# Reading substitutions in a minibinder against a helix-turn-helix regulator

The target is a helix-turn-helix transcriptional regulator from Azonexaceae, possibly just one domain of the protein. Its site combines an N-terminal stretch, an arginine-rich loop, and short strands joined by a turn. The binder is a helical miniprotein of 78 residues. Nothing here is measured: every structure and every effect on binding is a prediction.

Target sequence: MTNNFLPETGFVREAQIIGRRGVTEEEAAHNREQIAKAVAAGDKKAISRARNKPTRARPPLPGVVPFSRCTWWNGVRSGKYPQPVKLGPNITAWRVEDIRALIDSIA

Starting binder: SSEEEQLEYLVEVTLAEMNRAGEHDIESDAGFERVFDLIYARIDEGYELDELSEEDRREFRRRLRRAYRRVRRRRAAQ

Predicted structure:
């Protein structure tokens, strides 16, 4: 089975595997405004909260497997699902061929 | 395999794709920048890379440049 959401070779990140919700420009703009207000007020707690929210619009990603984030990582930790590689600091990715093999095994 | 081997693999794949598309790769800073842009777009797929610190982004670029140079040297020796 060929999946249009995966490149033929290389690496993919978590969101390409299990999906991620979309973010509208309206939500992104709101989040940017909240960060600006928190910074202007010097409110460290508000700044910290705002850093966890998306600041740029993005389309949704449906993912290529039907797993929640919790299910995915439990399987990764247990060895049920492929192990990731680190491509750099805070850049965790999976080899595309490993993900394709996983998809084939559950089809 | 090691992180370095994974990055070299990624460079090799990218160069092969450039060649199939008819792009001439010149061993230079400009050649590296083109390879970097292609790799970065793949990994990120338009995600919010602003969440990565500038330091992390710079470190990734440095590691990828080292991998690029090693791949180019290896190809030149063949």
């Amino acid at each position: 089975m060929t999946n249009n959401f995966l490149p033929e070779t290389g690496f993919v990140r978590e969101a390409q595997i299990i999906g991620r919700r979309g973010v509208t420009e309206e939500e992104a703009a709101h989040n940017r405004e909240q960060i600006a207000k928190a910074v202007a007020a010097g409110d460290k707690k508000a700044i910290s909260r705002a850093r966890n929210k998306p600041t740029r619009a993005r389309p949704p990603l449906p993912g290529v497997v039907p797993f929640s984030r919790c299910t995915w990582w439990n399987g990764v930790r247990s060895g049920k699902y492929p192990q990731p590689v680190k491509l750099g600091p805070n850049i965790t990715a999976w080899r595309v061929e490993d993900i394709r093999a996983l998809i084939d095994s559950i089809a | 395999s090691s992180e370095e081997e994974q990055l070299e693999y990624l460079v090799e794949v990218t160069l092969a794709e450039m060649n199939r598309a008819g792009e001439h790769d010149i061993e230079s800073d400009a050649g590296f920048e083109r390879v970097f842009d292609l790799i970065y777009a793949r990994i990120d797929e338009g995600y919010e890379l602003d969440e990565l610190s500038e330091e992390d982004r710079r470190e990734f670029r440095r590691r990828l440049r080292r991998a690029y140079r090693r791949v180019r040297r290896r190809r030149a020796a063949q």

At the start, the binder's first helix lies against target F11 and the strand V85 to L87, while its third helix meets the turn around target P89 and N90. The end of its second helix and the following loop reach target R13, Q16 and R56. Each mutant is built on the best design so far and compared with it.

## 1. L7Y + R63Q

Consider L7Y + R63Q, which is predicted to worsen binding. In the starting binder, L7 rests on target L87 and R63 on target P89. The mutant cannot be placed reliably on the target, so there are no new contacts to read. Tyrosine may be too bulky here, but the pair does not isolate that effect. Neither substitution is kept.

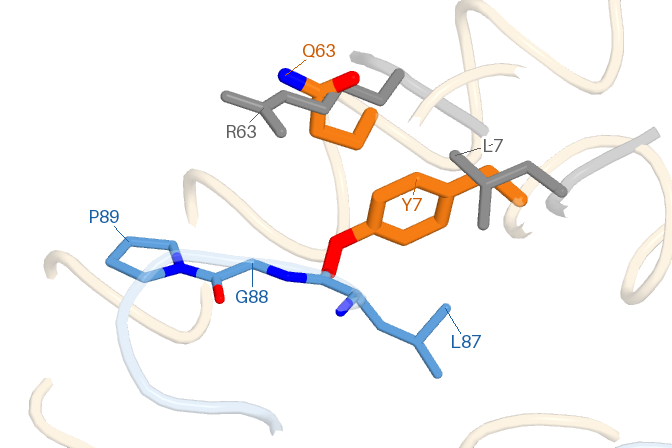
L7Y + R63Q near target L87, G88 and P89, with old side chains in gray, new ones in orange and target residues in blue. In every panel, a dashed line is a polar contact in that particular model; the description keeps to bonds found in a majority of the models.

## 2. L52F

In the L52F variant, the predicted interaction is weakened. Binder L52 sits in a loop against target N90 and I91, and with phenylalanine there the docking becomes uncertain. A large, rigid ring may fit poorly beside this turn. The starting design stands.

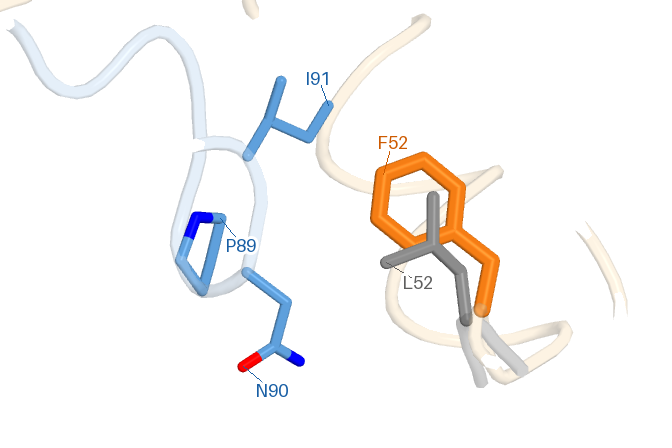
L52F near target P89, N90 and I91.

## 3. I43L

The outcome of I43L is a predicted gain in binding. In the binder's second helix, I43 leans on target R13. Leucine keeps that contact and also reaches target L87, while binder R42 picks up target P7. Moving the branch farther from the backbone plausibly improves the hydrophobic fit. I43L is carried forward.

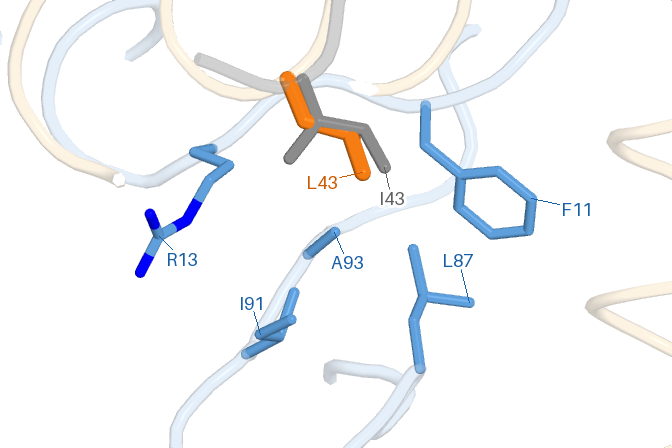
I43L among target F11, R13, L87, I91 and A93.

## 4. E3Q + E54P + R63Q

Following E3Q + E54P + R63Q, the target is expected to be bound better. In the binder's first helix, E3 lies against target K86, whereas Q3 rests on target L87 and hydrogen-bonds to its backbone. In the third helix, position 54 makes no lasting contact either way, and position 63 only grazes the target's turn.

Elsewhere, binder D44 gains a salt bridge to target R56, and binder E48 engages target R13 and the A15 backbone. Credit cannot be divided from this mutant alone, and all three substitutions are kept.

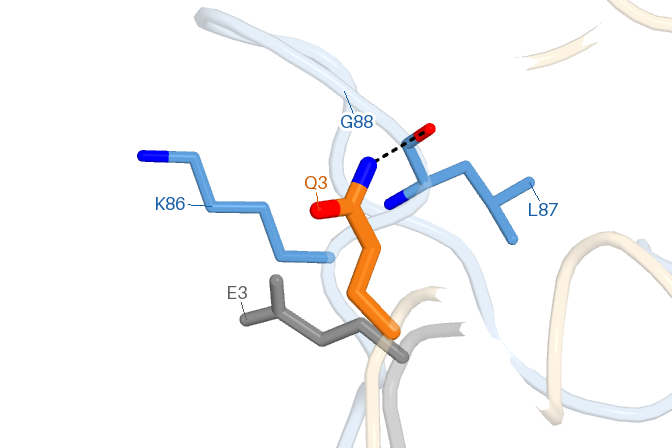
E3Q beside target K86, L87 and G88.

## 5. D56L

Consider D56L, which is predicted to make binding far worse. Binder D56, in the third helix, sits against target P89 and hydrogen-bonds to target N90. Leucine still touches the proline but cannot make that bond, which suggests that this spot needs a polar partner. D56 stays.

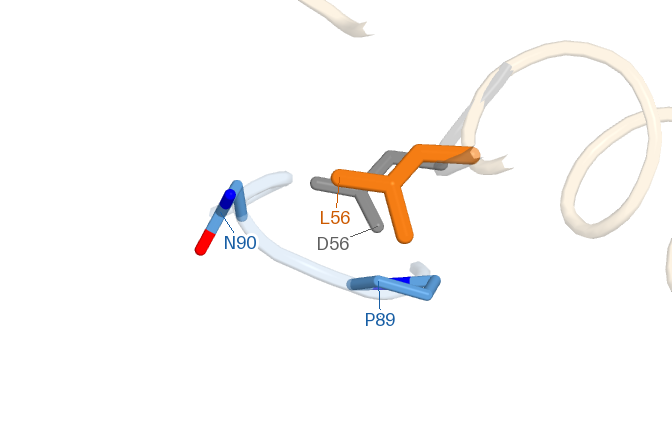
D56L against target P89 and N90.

## 6. G46L

In the G46L variant, the modelled interaction is weakened. The backbone of binder loop residue 46 hydrogen-bonds to target R20 before and after. Leucine adds packing against target R13, Q16 and L61, but binder E48 loses its hold on target A15. The extra bulk may displace the loop, costing more than it gains, and G46L is dropped.

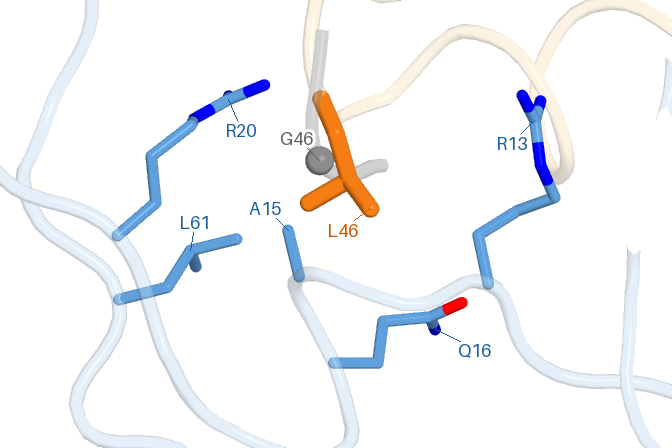
G46L among target R13, A15, Q16, R20 and L61.

## 7. L7D

The outcome of L7D is a predicted loss of binding. Binder L7 packs against target L87, which aspartate hardly reaches, and binder Q3 stops packing there too. New contacts from binder Y9 to target G10 and binder Q63 to the target L87 backbone do not compensate. A short, charged side chain is probably a poor cover for this hydrophobic spot, so L7 stays.

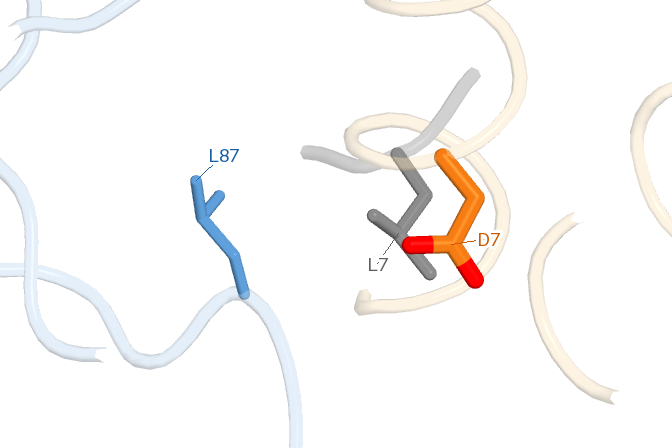
L7D beside target L87.

## 8. R42S + D50I

Following R42S + D50I, the target is expected to be bound less well. Binder R42 touches target P7, and binder D50 forms a salt bridge with target R56. Neither replacement holds a contact, and the binder's D44 bridge to R56 and E48 packing on target A15 also go. Lost charge pairing is a plausible cause, though the substitutions are not separated. Both are dropped.

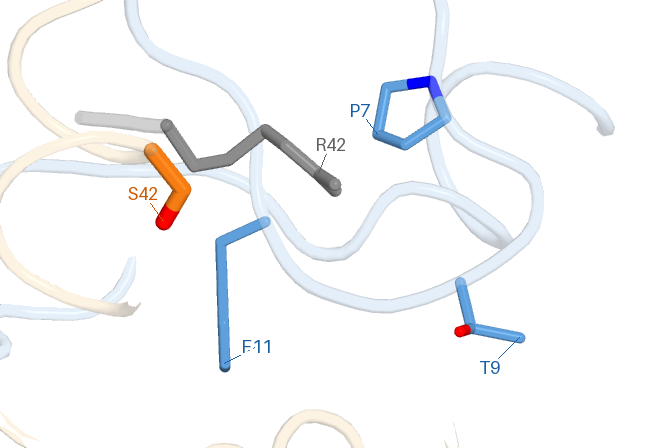
R42S near target P7, T9 and F11.

## 9. D44E

Consider D44E, which is predicted to worsen binding. Binder D44, in the second helix, pairs with target R56. Glutamate has the same charge but finds no stable partner, while binder E45 loses its hydrogen bond to target Q16 and binder E48 leaves target A15. The longer side chain may unsettle the adjoining loop. It is not kept.

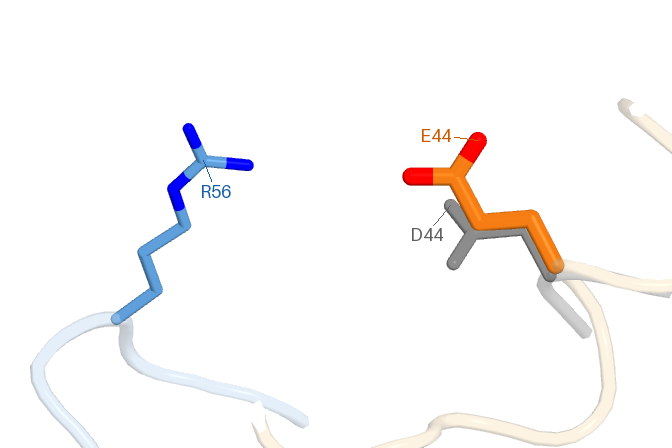
D44E near target R56.

## 10. Y47L

In the Y47L variant, the predicted interaction is weakened. Binder loop residue Y47 lies across target R56, R58 and P59, whereas leucine only brushes target R20. Binder D44 and D50 also lose contacts with R56, and binder E48 with target A15. A flat ring suits arginine and proline surfaces, and leucine may be a poor stand-in. Y47 stays.

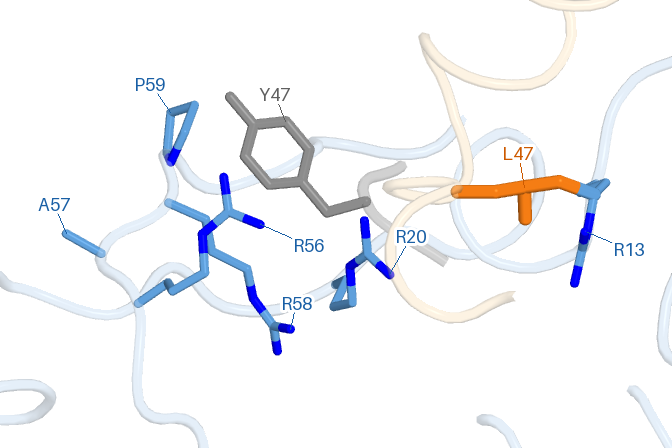
Y47L near target R13, R20, R56, A57, R58 and P59.

## 11. Y47K + E59I

The outcome of Y47K + E59I is no real change in predicted binding. Binder K47 gives up the tyrosine's packing and just grazes target A57, and binder D44 loses its bridge to target R56. In the binder's third helix, I59 touches target P89 as E59 does.

The contacts do not explain the tie. Isoleucine might offset a loss, or lysine might simply be tolerated. The pair is not adopted.

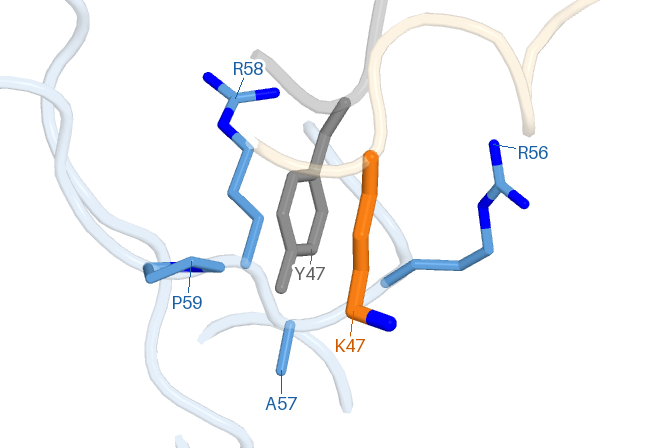
Y47K near target R56, A57, R58 and P59.

## 12. Q6E + L10V + R42Q

Following Q6E + L10V + R42Q, the target is expected to be bound far worse. Binder Q6 packs against target F11 and V85 and hydrogen-bonds to target R95. E6 makes a salt bridge with R95 and keeps V85, but loses F11. Binder V10 still touches F11, with a shorter side chain than leucine. Binder Q42 trades target P7 for hydrogen bonds to the target backbone at T9 and F11.

Thinner coverage of F11 could outweigh the new polar contacts, but no single substitution can be blamed. All are dropped.

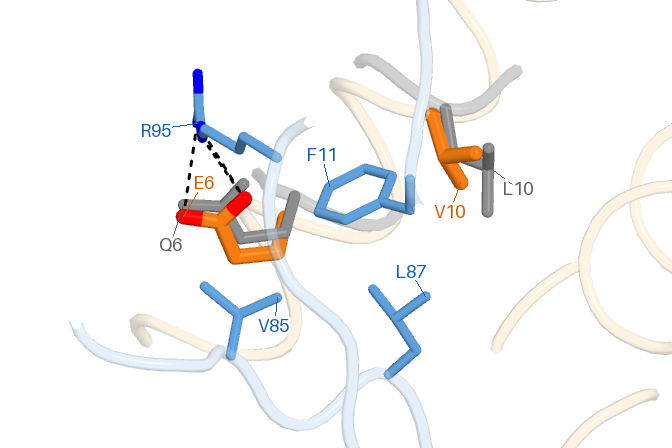
Q6E + L10V near target F11, V85, L87 and R95.

## 13. Q3E

Consider Q3E, which is predicted to worsen binding. This reversion moves binder residue 3 from target L87 back to K86, and the backbone hydrogen bond disappears. Binder R42 and E48 also lose packing on target P7 and A15, respectively. Glutamine can donate a hydrogen bond where glutamate cannot, which may explain the preference. This supports a share for E3Q in mutant 4's gain, and Q3 stays.

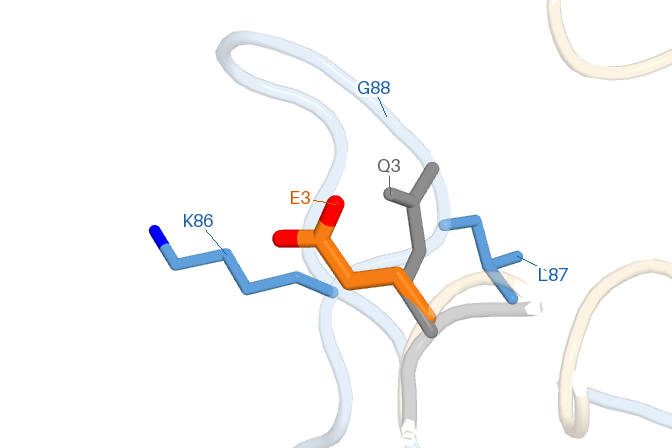
Q3E beside target K86, L87 and G88.

## 14. Q6E + Y47L

In the Q6E + Y47L variant, the modelled interaction is weakened. Binder E6 bridges to target R95 and this time keeps both F11 and V85, while binder L47 has no lasting contact. Links from binder R42, D44 and E45 to target P7, R56 and Q16, respectively, are lost. Y47L is unfavorable alone, so we learn only that Q6E does not rescue it. Neither is kept.

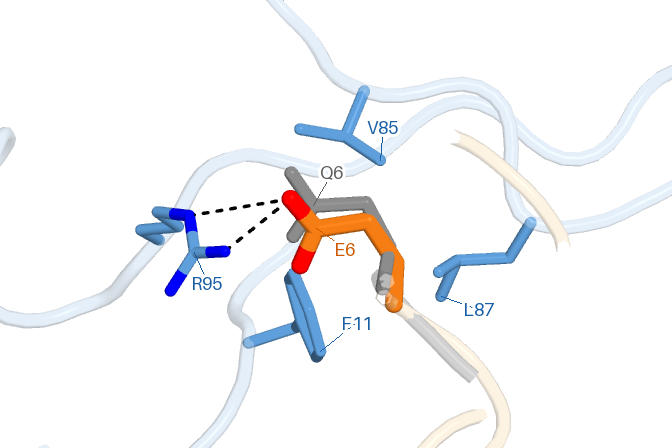
Q6E near target F11, V85, L87 and R95.

## 15. L52K

The outcome of L52K is a predicted gain in binding. Lysine gives up the leucine's packing on target N90 and I91 without settling on a new partner. The backbone of binder Y47 gains a hydrogen bond to target R56, while binder R42 loses target P7 and binder E48 loses contacts with target R13 and A15.

These changes do not readily explain the gain. A flexible, water-compatible side chain may let the loop settle better than leucine or phenylalanine does. L52K is carried forward.

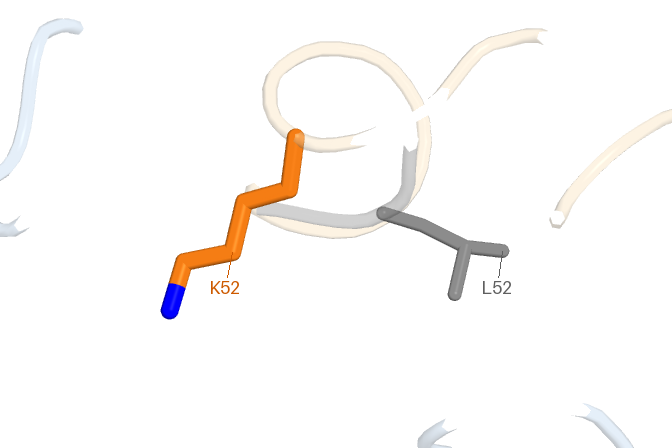
L52K, with the old binder laid onto the new pose and no target residue close enough to draw.

## 16. D44V + G46P

Following D44V + G46P, the target is expected to be bound better, in a shifted pose. Binder residue 44 exchanges its salt bridge to target R56 for hydrophobic contact with target I91. Binder G46 only skims target R20 and R58 by this stage, whereas P46 makes a backbone hydrogen bond to R20.

Binder E45 takes over the R56 bridge, and binder L43 gains target F11. In exchange, binder Q3 and L43 stop packing on target L87, and binder Y47 loses its backbone bond to R56. Proline may stiffen the loop while valine anchors the helix, though neither is tested alone. Both are kept.

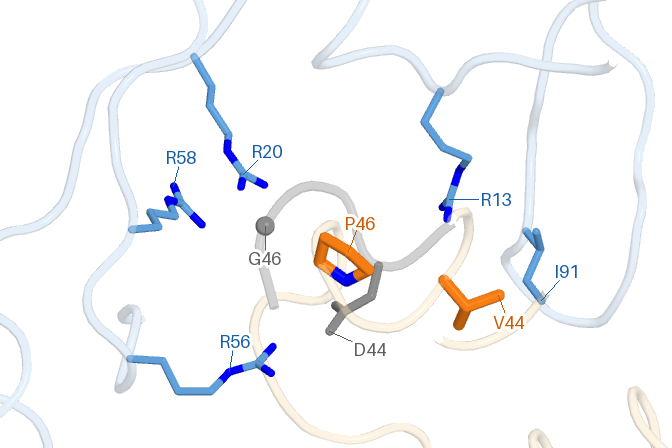
D44V + G46P near target R13, R20, R56, R58 and I91.

## 17. Y47F

Consider Y47F, which is predicted to worsen binding. In the shifted pose, binder Y47 lies against target R13, A15 and Q16 and hydrogen-bonds to Q16. Phenylalanine keeps R13 but moves to target L87 and I91, while binder L43 loses target F11 and its backbone bond to R13, and binder V44 loses I91.

Binder P46 and E48 gain contacts with target R13, and E48 with target R20, without making up the difference. The hydroxyl may keep the ring away from the patch its neighbors use. Y47 stays.

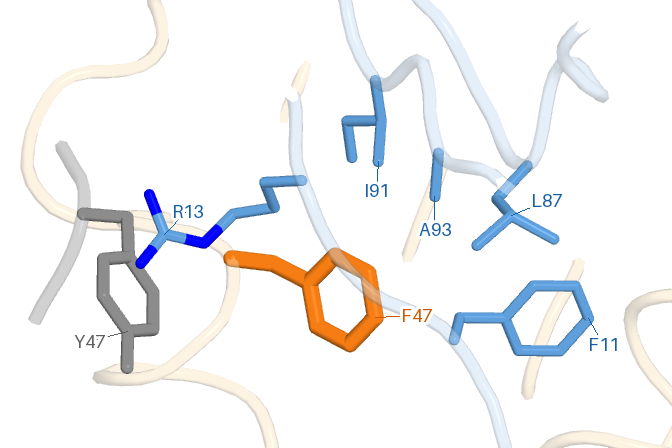
Y47F near target F11, R13, L87, I91 and A93, with the old binder laid onto the new pose.

## 18. S28P

In the S28P variant, the predicted interaction is preserved. This binder loop position has no lasting target contact as either serine or proline, which fits the neutral result. S28P is not adopted.

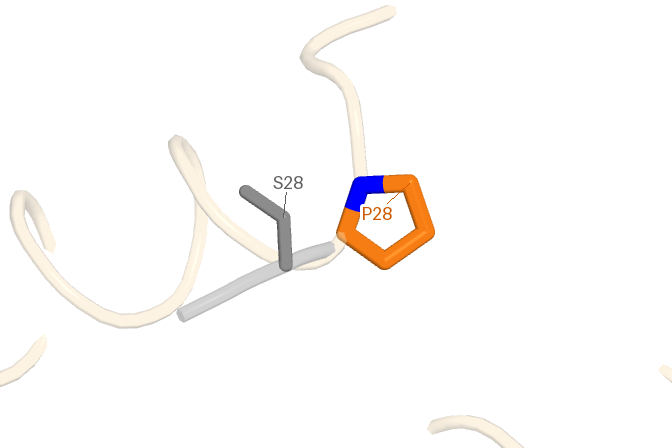
S28P, with no target residue close enough to draw.

## The best design and what the target wants

Mutant 16 is the best overall, carrying E3Q + I43L + D44V + G46P + L52K + E54P + R63Q. Its interface is modelled with confidence, and it is predicted to bind far better than the starting design.

Final binder: SSQEEQLEYLVEVTLAEMNRAGEHDIESDAGFERVFDLIYARLVEPYELDEKSPEDRREFRRQLRRAYRRVRRRRAAQ

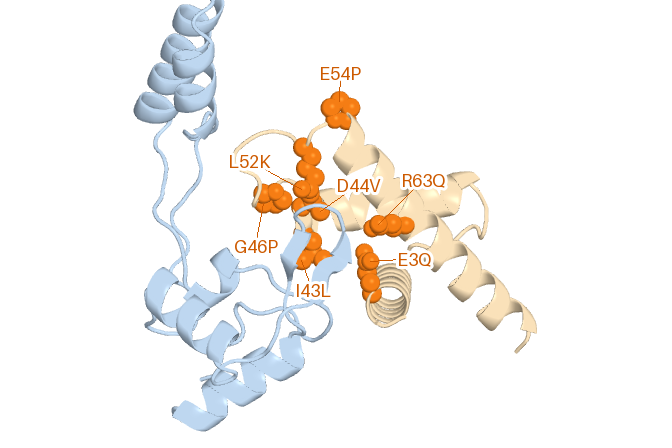
The final complex, with the target pale blue, the binder pale orange and side chains that differ from the start as orange spheres.

The predictions favor well-fitted hydrophobic coverage of target F11, L87 and I91. Binder Y9, L10 and L43 cover F11, L7 and F60 cover L87, and V44 and F60 cover I91. They also favor specific polar partners: binder D56 for target N90, Y47 for target Q16, and Q6 for target R95. Glutamine is preferred to glutamate at binder position 3, although it has no steady contact in the final pose.

In the binder's loop, the favored design pairs acidic E45 and E48 with target R56 and R13, and the P46 backbone with target R20. Flexible K52 ends up hydrogen-bonded to the target P89 backbone and resting on I91.

On the binder, the predictions argue most strongly against replacing D56 with leucine. They also disfavor aspartate at 7, glutamate at 44, leucine at 46, leucine or phenylalanine at 47, and phenylalanine at 52. Judge each substitution by its neighbors too, since a new contact can come at the cost of existing ones.